The target was a YkgJ family cysteine cluster protein from Eubacteriales.

Target sequence: MDASKIGELYKKIPESKCDNQCTRCCTNIIQFTPSEKASMGGYEYNGKCSHLIDGKCSIYENRPFVCRIFGTSEILRCDNCIPERFLSEKETEELVHQYVLIKKKRGSNI

Starting binder sequence: GRSLDELIARALNFFLLFLDSEDEEDERFFERMASRDPAFSEFYRAFRRKGRGGERDFIRAFFRFLRELLRRARSQ

Backbone model:
């Protein structure tokens, strides 16, 4: 089930602390899998993510991959994020690749 | 700065949106961007190959594009 694969992938992403109520990533229309949408309890967008409440993410511990990985490496930098450790570019690329394989699931016999 | 952070976040989501696209309008968009920016040329070629087991090449092209964005921001 893709939910368990995504959960294992999330464990490889360093935890982050934002130093303010940064909303930049929350104002984009974000991409996610159906299992990630379920974990968020749904998703609506009207100029910002429906889960951005009072300047904070109300579902922080259930964030999808894009929200977790943004700011954890120099290549995906966010000046307001302080991850417990920075991922190398190579680590970041591999995590994105693993997520892409989970998201696509077509043609793959590997 | 903050505007660079927003561009990177948008680029990531844009990349994932196009990963699943087989739309001719999306291909024409990439072709137009590639004609104006050499960093997009590699991205465009990888986009055209993604449905033939080319996902890794597409990801690599995306990361090269991000590196170019960061390089441009640092040079002014």
């Amino acid at each position: 089930m893709d939910a368990s694969k995504i959960g294992e992938l999330y464990k490889k992403i360093p935890e982050s602390k934002c130093d303010n109520q940064c909303t930049r990533c929350c104002t984009n229309i974000i991409q996610f899998t159906p299992s990630e949408k379920a974990s968020m309890g749904g998703y609506e967008y009207n100029g910002k993510c429906s889960h951005l409440i009072d300047g904070k993410c109300s579902i922080y511990e259930n964030r999808p991959f894009v929200c977790r990985i943004f700011g954890t490496s120099e290549i995906l930098r966010c000046d307001n994020c302080i991850p417990e450790r920075f991922l190398s570019e190579k680590e970041t690329e591999e995590l994105v690749h693993q997520y892409v394989l989970i998201k696509k699931k077509r043609g793959s016999n590997i | 700065g903050r505007s660079l952070d927003e561009l990177i976040a948008r680029a990531l989501n844009f990349f994932l949106l196009f990963l699943d696209s087989e739309d001719e309008e999306d291909e024409r968009f990439f072709e137009r961007m590639a004609s104006r920016d050499p960093a997009f040329s590699e991205f465009y070629r990888a986009f055209r190959r993604k449905g033939r087991g080319g996902e890794r090449d597409f990801i690599r092209a995306f990361f090269r594009f991000l590196r170019e964005l960061l390089r441009r921001a640092r040079s002014q």

All structures and binding effects described here were computed, and none was measured experimentally.

## Variant 1: positions 15 and 22

The binder replacements Phe15→Tyr/Glu22→Trp sharply reduced predicted binding relative to the starting design. In helix 1, Tyr15 still lay against target Val96 and Val100, while Trp22, in a loop, gave up the glutamate's salt bridge to target Arg106. Placing a hydroxyl beside nonpolar valines may have been costly, although neither replacement was tested alone. The starting design remained the running best.

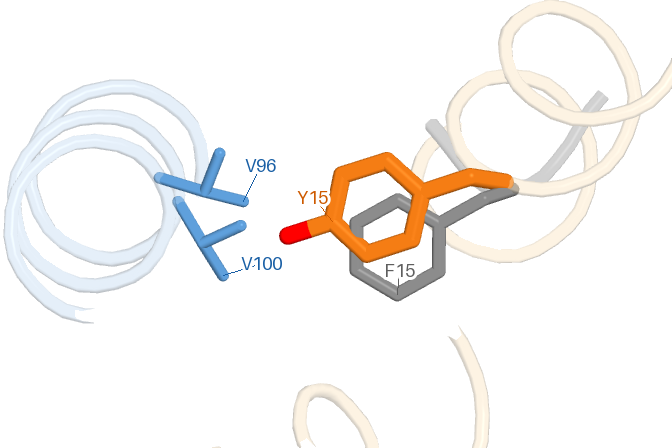
Phe15→Tyr beside target Val96 and Val100, with the old side chain gray, the new one orange and target residues blue. Each close-up shows one of several predicted models, with close polar atoms joined by dashes; a bond that most other predictions lack is treated as absent in the text.

## Variant 2: positions 10, 19 and 63

Computed binding went down with Arg10→Ile/Leu19→Glu/Phe63→Leu, and the set was dropped. In helix 1, Ile10 made no lasting contact, and Glu19 lost the leucine's hold on target Val100 and Lys104. In helix 4, Leu63 kept target Ile75, Thr92 and Glu93 but no longer reached Glu89 or Val96. Thinner packing along both helices was a plausible cause.

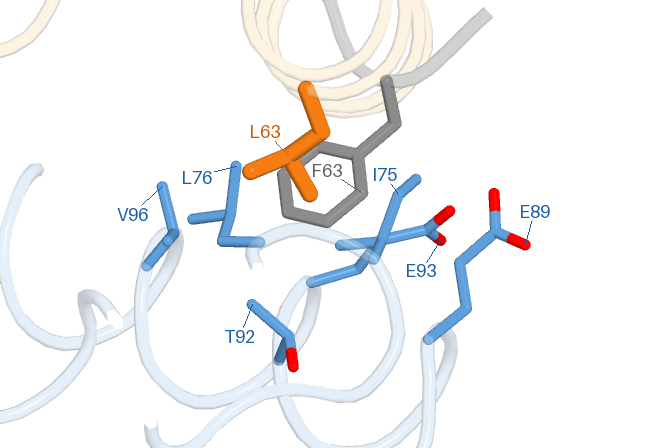
Phe63→Leu among target Ile75, Glu89, Thr92, Glu93 and Val96.

## Variant 3: positions 60, 63 and 67

Arg60→Leu/Phe63→His/Arg67→His, all in helix 4, was predicted to be very harmful and was rejected. No reliable bound arrangement emerged, so the new contacts were unknown. Previously, binder Phe63 and Arg67 had both covered target Ile75, and Arg67 had paired with target Glu89. Histidines probably supplied neither the hydrophobic surface of the phenyl ring nor the reach and charge of the arginine.

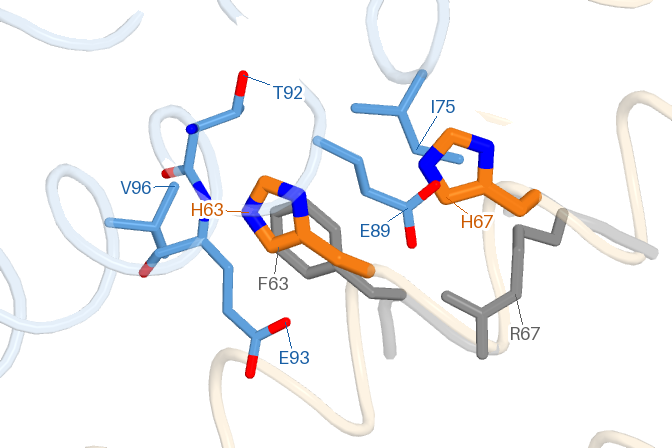
Phe63→His/Arg67→His laid onto the earlier pose, near target Ile75, Glu89 and Val96.

## Variant 4: positions 22 and 70

Predicted binding was essentially unchanged by Glu22→Gly/Leu70→Met, which was not adopted. Met70 in helix 4 rested on target Ile75 and Arg77 just as leucine had, consistent with an exchange of similar nonpolar side chains. Gly22 lost the loop's salt bridge to target Arg106, suggesting that this pair was dispensable, though new polar contacts elsewhere may have compensated.

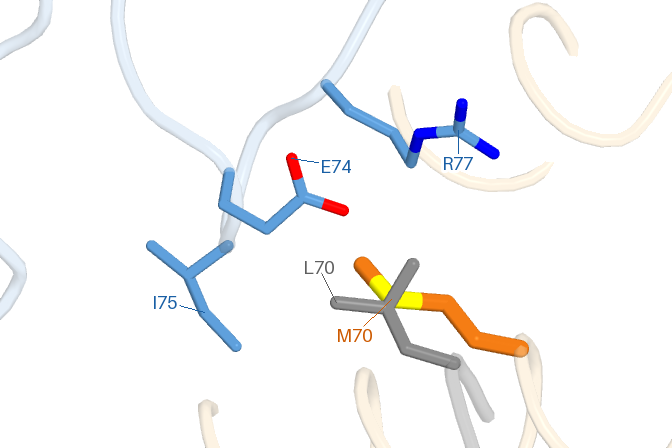
Leu70→Met beside target Glu74, Ile75 and Arg77.

## Variant 5: positions 2 and 12

With Arg2→Ser/Leu12→Ala, computed binding fell, leaving the running best as it was. Ser2, in the opening loop, gained a hydrogen bond to target Asp79. In helix 1, however, Leu12 had sat against target Val66, whereas alanine only grazed target Leu76. The lost hydrophobic packing probably outweighed the polar contacts gained near the binder's amino terminus.

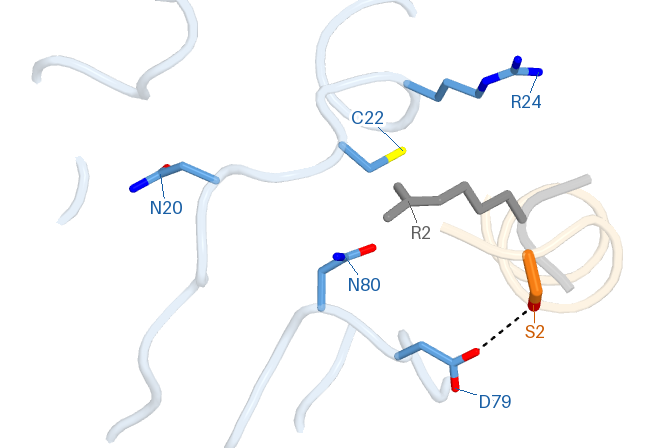
Arg2→Ser near target Arg24, Asp79 and Asn80.

## Variant 6: positions 2 and 13

Arg2→Pro/Asn13→Thr was predicted to be harmless, but brought no clear gain and was left behind. Loop position 2 had no persistent partner before or after. In helix 1, Asn13 had touched target Ile30 and hydrogen-bonded to the backbone of Gln31; threonine moved both kinds of contact to target Ile29. This target loop appeared to accept either small polar side chain.

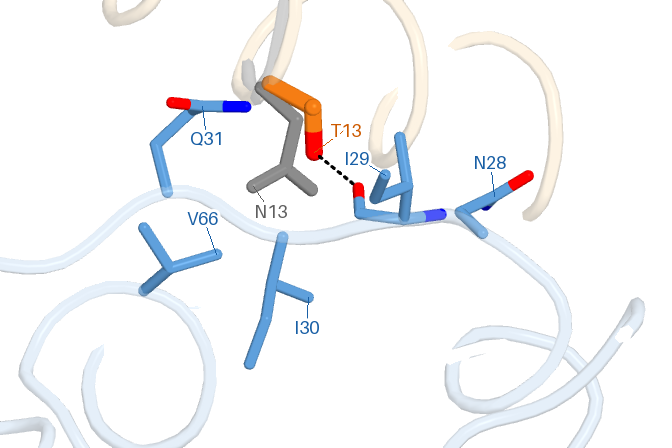
Asn13→Thr alongside target Ile29, Ile30 and Gln31.

## Variant 7: positions 56 and 63

The helix 4 replacements Arg56→Leu/Phe63→Met left computed binding about level and were not retained. Leu56 still leaned on target His97, without the arginine's hydrogen bond to it or salt bridge to target Glu94. Met63 preserved packing with target Ile75, Thr92, Glu93 and Val96, losing Glu89. A long, flexible hydrophobic side chain thus seemed able to stand in for the ring.

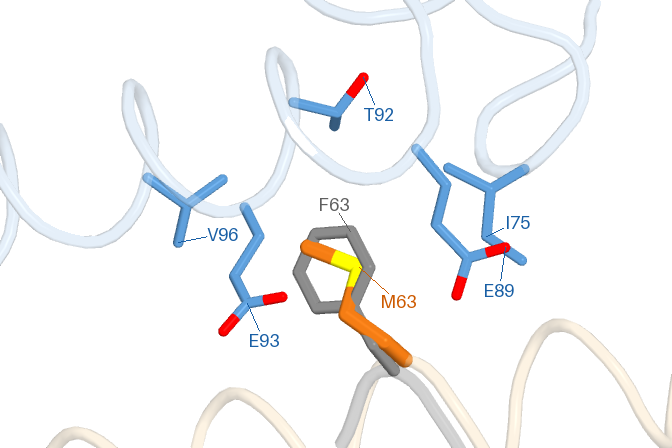
Phe63→Met among target Ile75, Thr92, Glu93 and Val96.

## Variant 8: positions 55, 63 and 67

Predicted binding dropped steeply for Glu55→Pro/Phe63→Ala/Arg67→Glu, which was discarded. The binder could not be placed with confidence, and each replacement offered a possible reason. Proline could have disturbed helix 4 where Glu55 had met target Val100, and alanine removed the ring spanning target Ile75 and Val96. Glu67 put a negative charge where arginine had paired with target Glu89.

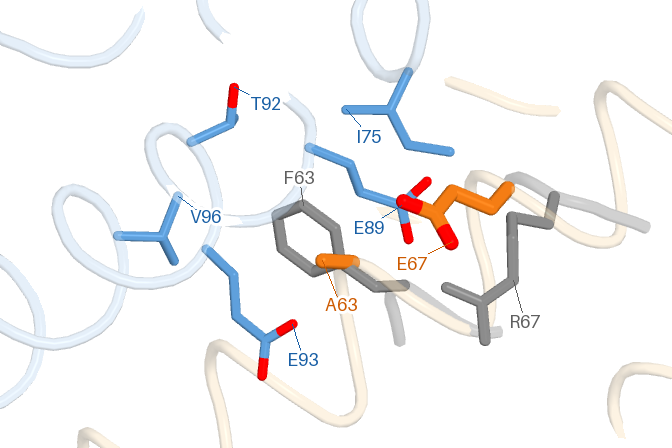
Phe63→Ala/Arg67→Glu superimposed on the earlier pose, near target Ile75, Glu89 and Val96.

## Variant 9: positions 2, 16 and 22

Arg2→Ile/Leu16→Lys/Glu22→Gln reduced predicted binding and was set aside. Neither new loop residue held a target contact. In helix 1, Lys16 kept target Gln31 but lost the leucine's packing against target Tyr99. The binder also shifted, and its Asp5 left target Cys78 and Asp79. A charge at a formerly hydrophobic contact may have prompted that movement.

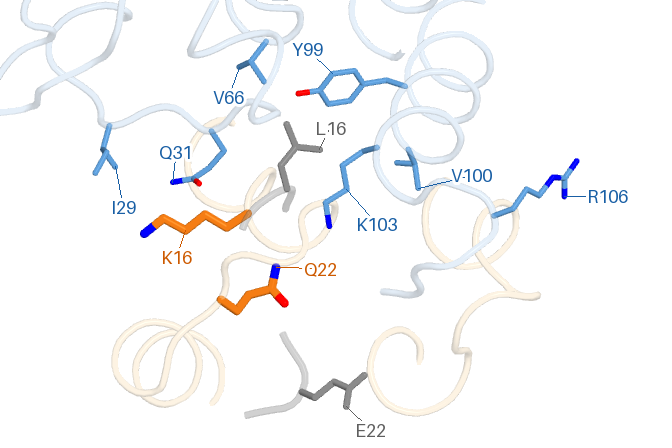
Leu16→Lys/Glu22→Gln with target Gln31, Tyr99 and Arg106.

## Variant 10: positions 9, 33 and 40

Computed binding went up with Ala9→Phe/Met33→Arg/Phe40→Leu, and this variant became the running best. In helix 1, Ala9 had reached only target Phe70; phenylalanine kept that contact and extended to target Cys25, Asn28, Ile30 and Val66. Arg33 in helix 2 merely brushed target Ile29, and position 40 in helix 3 stayed off the interface. Filling a largely hydrophobic hollow with the new ring was the likeliest explanation, although its contribution was not isolated.

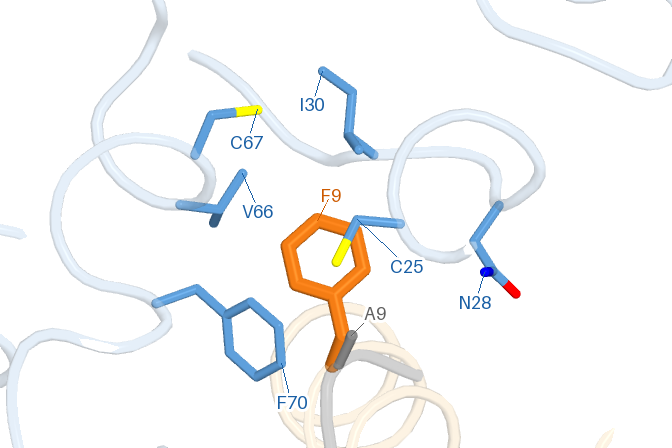
Ala9→Phe among target Cys25, Asn28, Ile30, Val66 and Phe70.

## Variant 11: positions 46 and 63

Against the new running best, Ala46→Ile/Phe63→Leu made little difference to predicted binding and was not kept. Position 46 in helix 3 did not engage the target. Leu63 retained only target Ile75 and Glu93, while binder Arg56 and Arg60 formed salt bridges to that same glutamate. These may have offset the smaller side chain, and the result suggested that Leu63 alone need not explain the decline in variant 2.

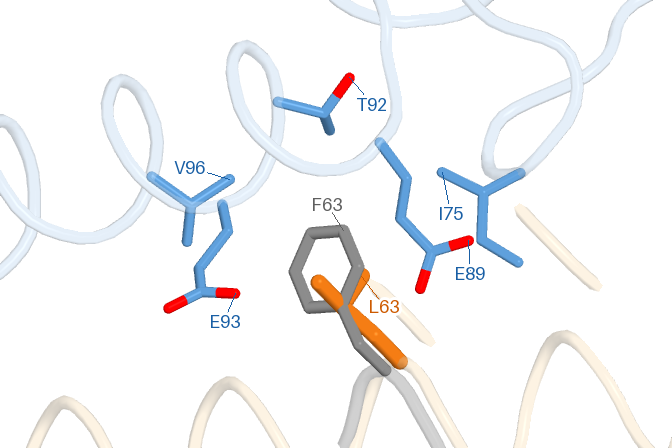
Phe63→Leu near target Ile75, Thr92, Glu93 and Val96.

## Variant 12: positions 19 and 20

Leu19→Glu/Asp20→Glu, at the end of helix 1, was predicted to be roughly neutral, so the running best stood. Unlike in variant 2, Glu19 stayed against target Val100, and it exchanged a backbone hydrogen bond to target Lys104 for a salt bridge. Glu20 kept the pairing with target Lys103 but lost Arg106. The nearby lysines probably made this edge of the site tolerant of acidic side chains.

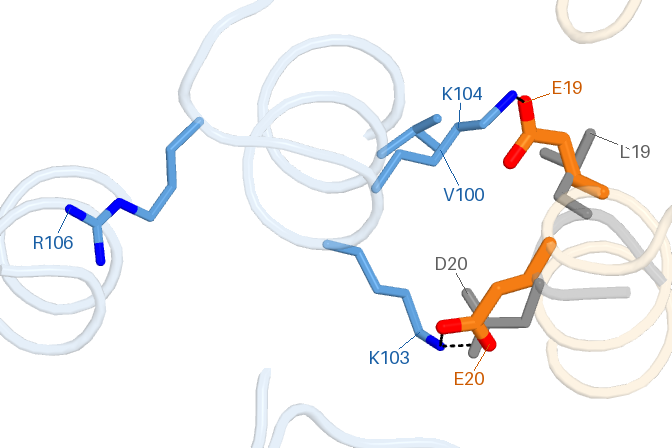
Leu19→Glu/Asp20→Glu beside target Val100, Lys103, Lys104 and Arg106.

## Variant 13: positions 4, 56 and 66

Leu4→Lys/Arg56→Lys/Leu66→Val lowered computed binding and was rejected. Lys4 in helix 1 gained a salt bridge to target Asp79. In helix 4, Lys56 still touched target His97 but lost the arginine's polar bonds to it and to Glu94, while Val66 remained on target Ile75. Because variant 7 had tolerated losing those bonds, suspicion fell partly on valine, which is shorter than leucine and less suited to a helix.

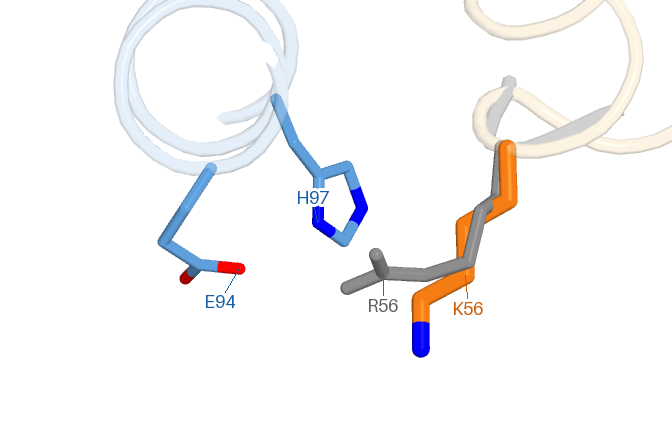
Arg56→Lys next to target Glu94 and His97.

## Variant 14: positions 3, 6 and 13

The combination Ser3→Glu/Glu6→Trp/Asn13→Met was predicted to be harmful and went no further. Glu3, in the opening loop, formed a salt bridge with target Arg24. In helix 1, Trp6 also turned to that arginine, abandoning the glutamate's hydrogen bond to target Asn28. Met13 added packing against target Val66 but lost the bond to the target's Gln31 backbone. The added contacts apparently did not repay the lost hydrogen bonds.

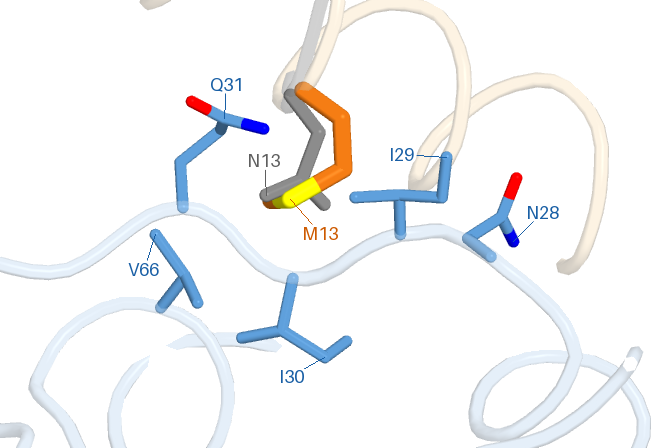
Asn13→Met near target Ile30, Gln31 and Val66.

## Variant 15: positions 23 and 47

Predicted binding improved with Asp23→Glu/Phe47→Leu, and both replacements joined the running best. Neither position 23 in helix 2 nor position 47 in helix 3 had a stable target contact before or after, so the contacts did not explain the gain. An effect on the binder's own fold was possible, since glutamate generally favors helices more than aspartate does.

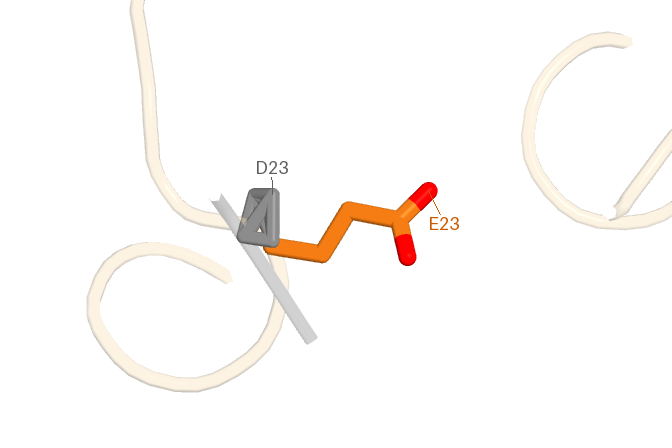
Asp23→Glu, with no target residue close enough to be drawn.

## Variant 16: positions 6, 33 and 55

After Glu6→Arg/Arg33→Glu/Glu55→Asn, computed binding stayed about the same, and the running best was retained. Arg6 in helix 1 left target Asn28 for Arg24, and Glu33 in helix 2 had no steady partner. Asn55 in helix 4 kept target Val100 but lost the salt bridge to Lys104. None of the three previous charges seemed essential, which pointed further toward Phe9 in variant 10 and away from the lost Asn28 bond in variant 14.

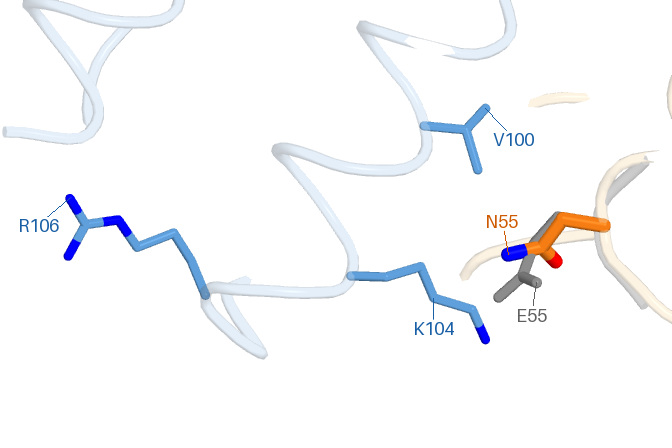
Glu55→Asn beside target Val100, Lys104 and Arg106.

## Variant 17: positions 17, 59 and 66

Leu17→Tyr/Ile59→Phe/Leu66→Asn greatly reduced predicted binding and was discarded. Tyr17 in helix 1 met target Gln31 as leucine had. In helix 4, Phe59 kept target Val96, His97 and Val100 but lost Glu93, and Asn66 added a backbone hydrogen bond to its packing against target Ile75. With so much contact preserved, the cost may have lain in fit: a bulky ring against the target helix, or a polar amide beside a hydrophobic side chain.

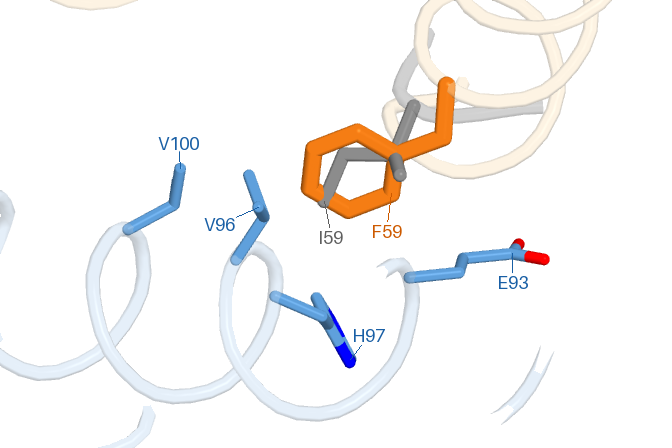
Ile59→Phe facing target Glu93, Val96, His97 and Val100.

## Variant 18: positions 10, 59 and 66

Computed binding went down with Arg10→Tyr/Ile59→Leu/Leu66→Val, so none was carried forward. Tyr10 in helix 1 stayed against target Asn28, and Val66 in helix 4 against target Ile75. Leu59 held target Val96 and His97 but lost Glu93 and Val100, suggesting that isoleucine's branching fitted this surface better. Val66, shared with variant 13, was another possible cause.

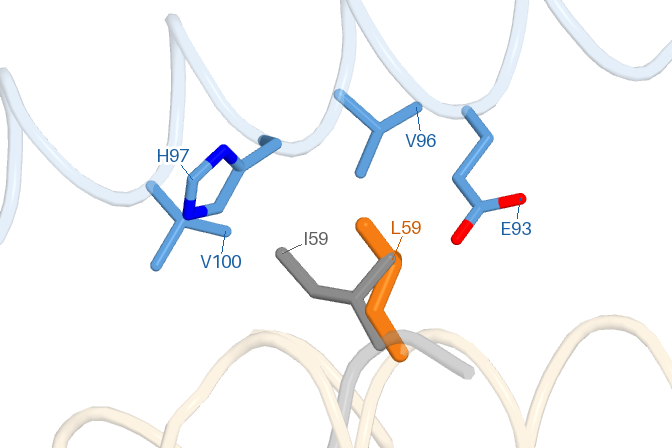
Ile59→Leu facing target Glu93, Val96, His97 and Val100.

## The final design and what the predictions favored

The overall best was variant 15, which carried Ala9→Phe/Asp23→Glu/Met33→Arg/Phe40→Leu/Phe47→Leu. Its predicted binding was greatly improved over the start, and its interface was modelled with confidence.

Final binder sequence: GRSLDELIFRALNFFLLFLDSEEEEDERFFERRASRDPALSEFYRALRRKGRGGERDFIRAFFRFLRELLRRARSQ

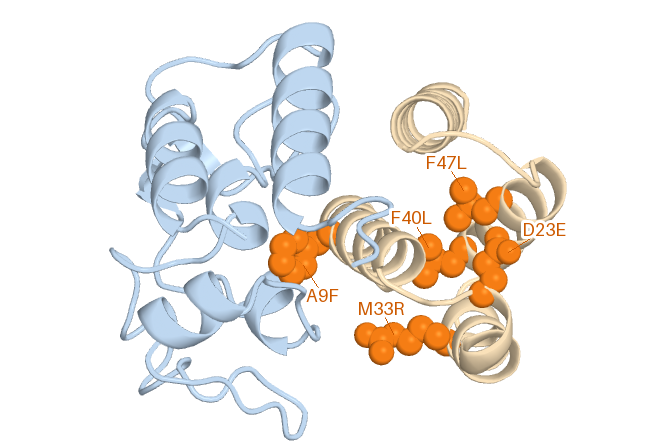
The whole final complex, with the target pale blue, the binder pale orange and side chains that differ from the start as orange spheres.

The predictions favored hydrophobic packing from binder helices 1 and 4, although every positional preference was inferred from combined replacements. On helix 1, they favored phenylalanine at position 9 against target Ile30, Val66 and Phe70, with leucines at 12 and 16 against target Val66 and Tyr99, respectively. Position 13 suited asparagine or threonine, able to hydrogen-bond to the target loop's backbone. An acidic residue at 20 matched target Lys103.

On helix 4, they favored isoleucine at 59 against target Val96, His97 and Val100, and a sizeable hydrophobic residue at 63, where methionine and, in one setting, leucine could replace phenylalanine. Around target Ile75, they suited leucine at 66 and leucine or methionine at 70, with binder Arg67 paired to target Glu89.

Salt bridges from binder positions 22, 55 and 56 appeared expendable, and extra polar contacts at the rim did not ensure a gain. The predictions argued against combinations that shrank position 12 or 66, added polarity at 15, 16 or 66, removed hydrogen bonding at 13, reshaped 59, or gave up both the hydrophobic bulk at 63 and the arginine at 67.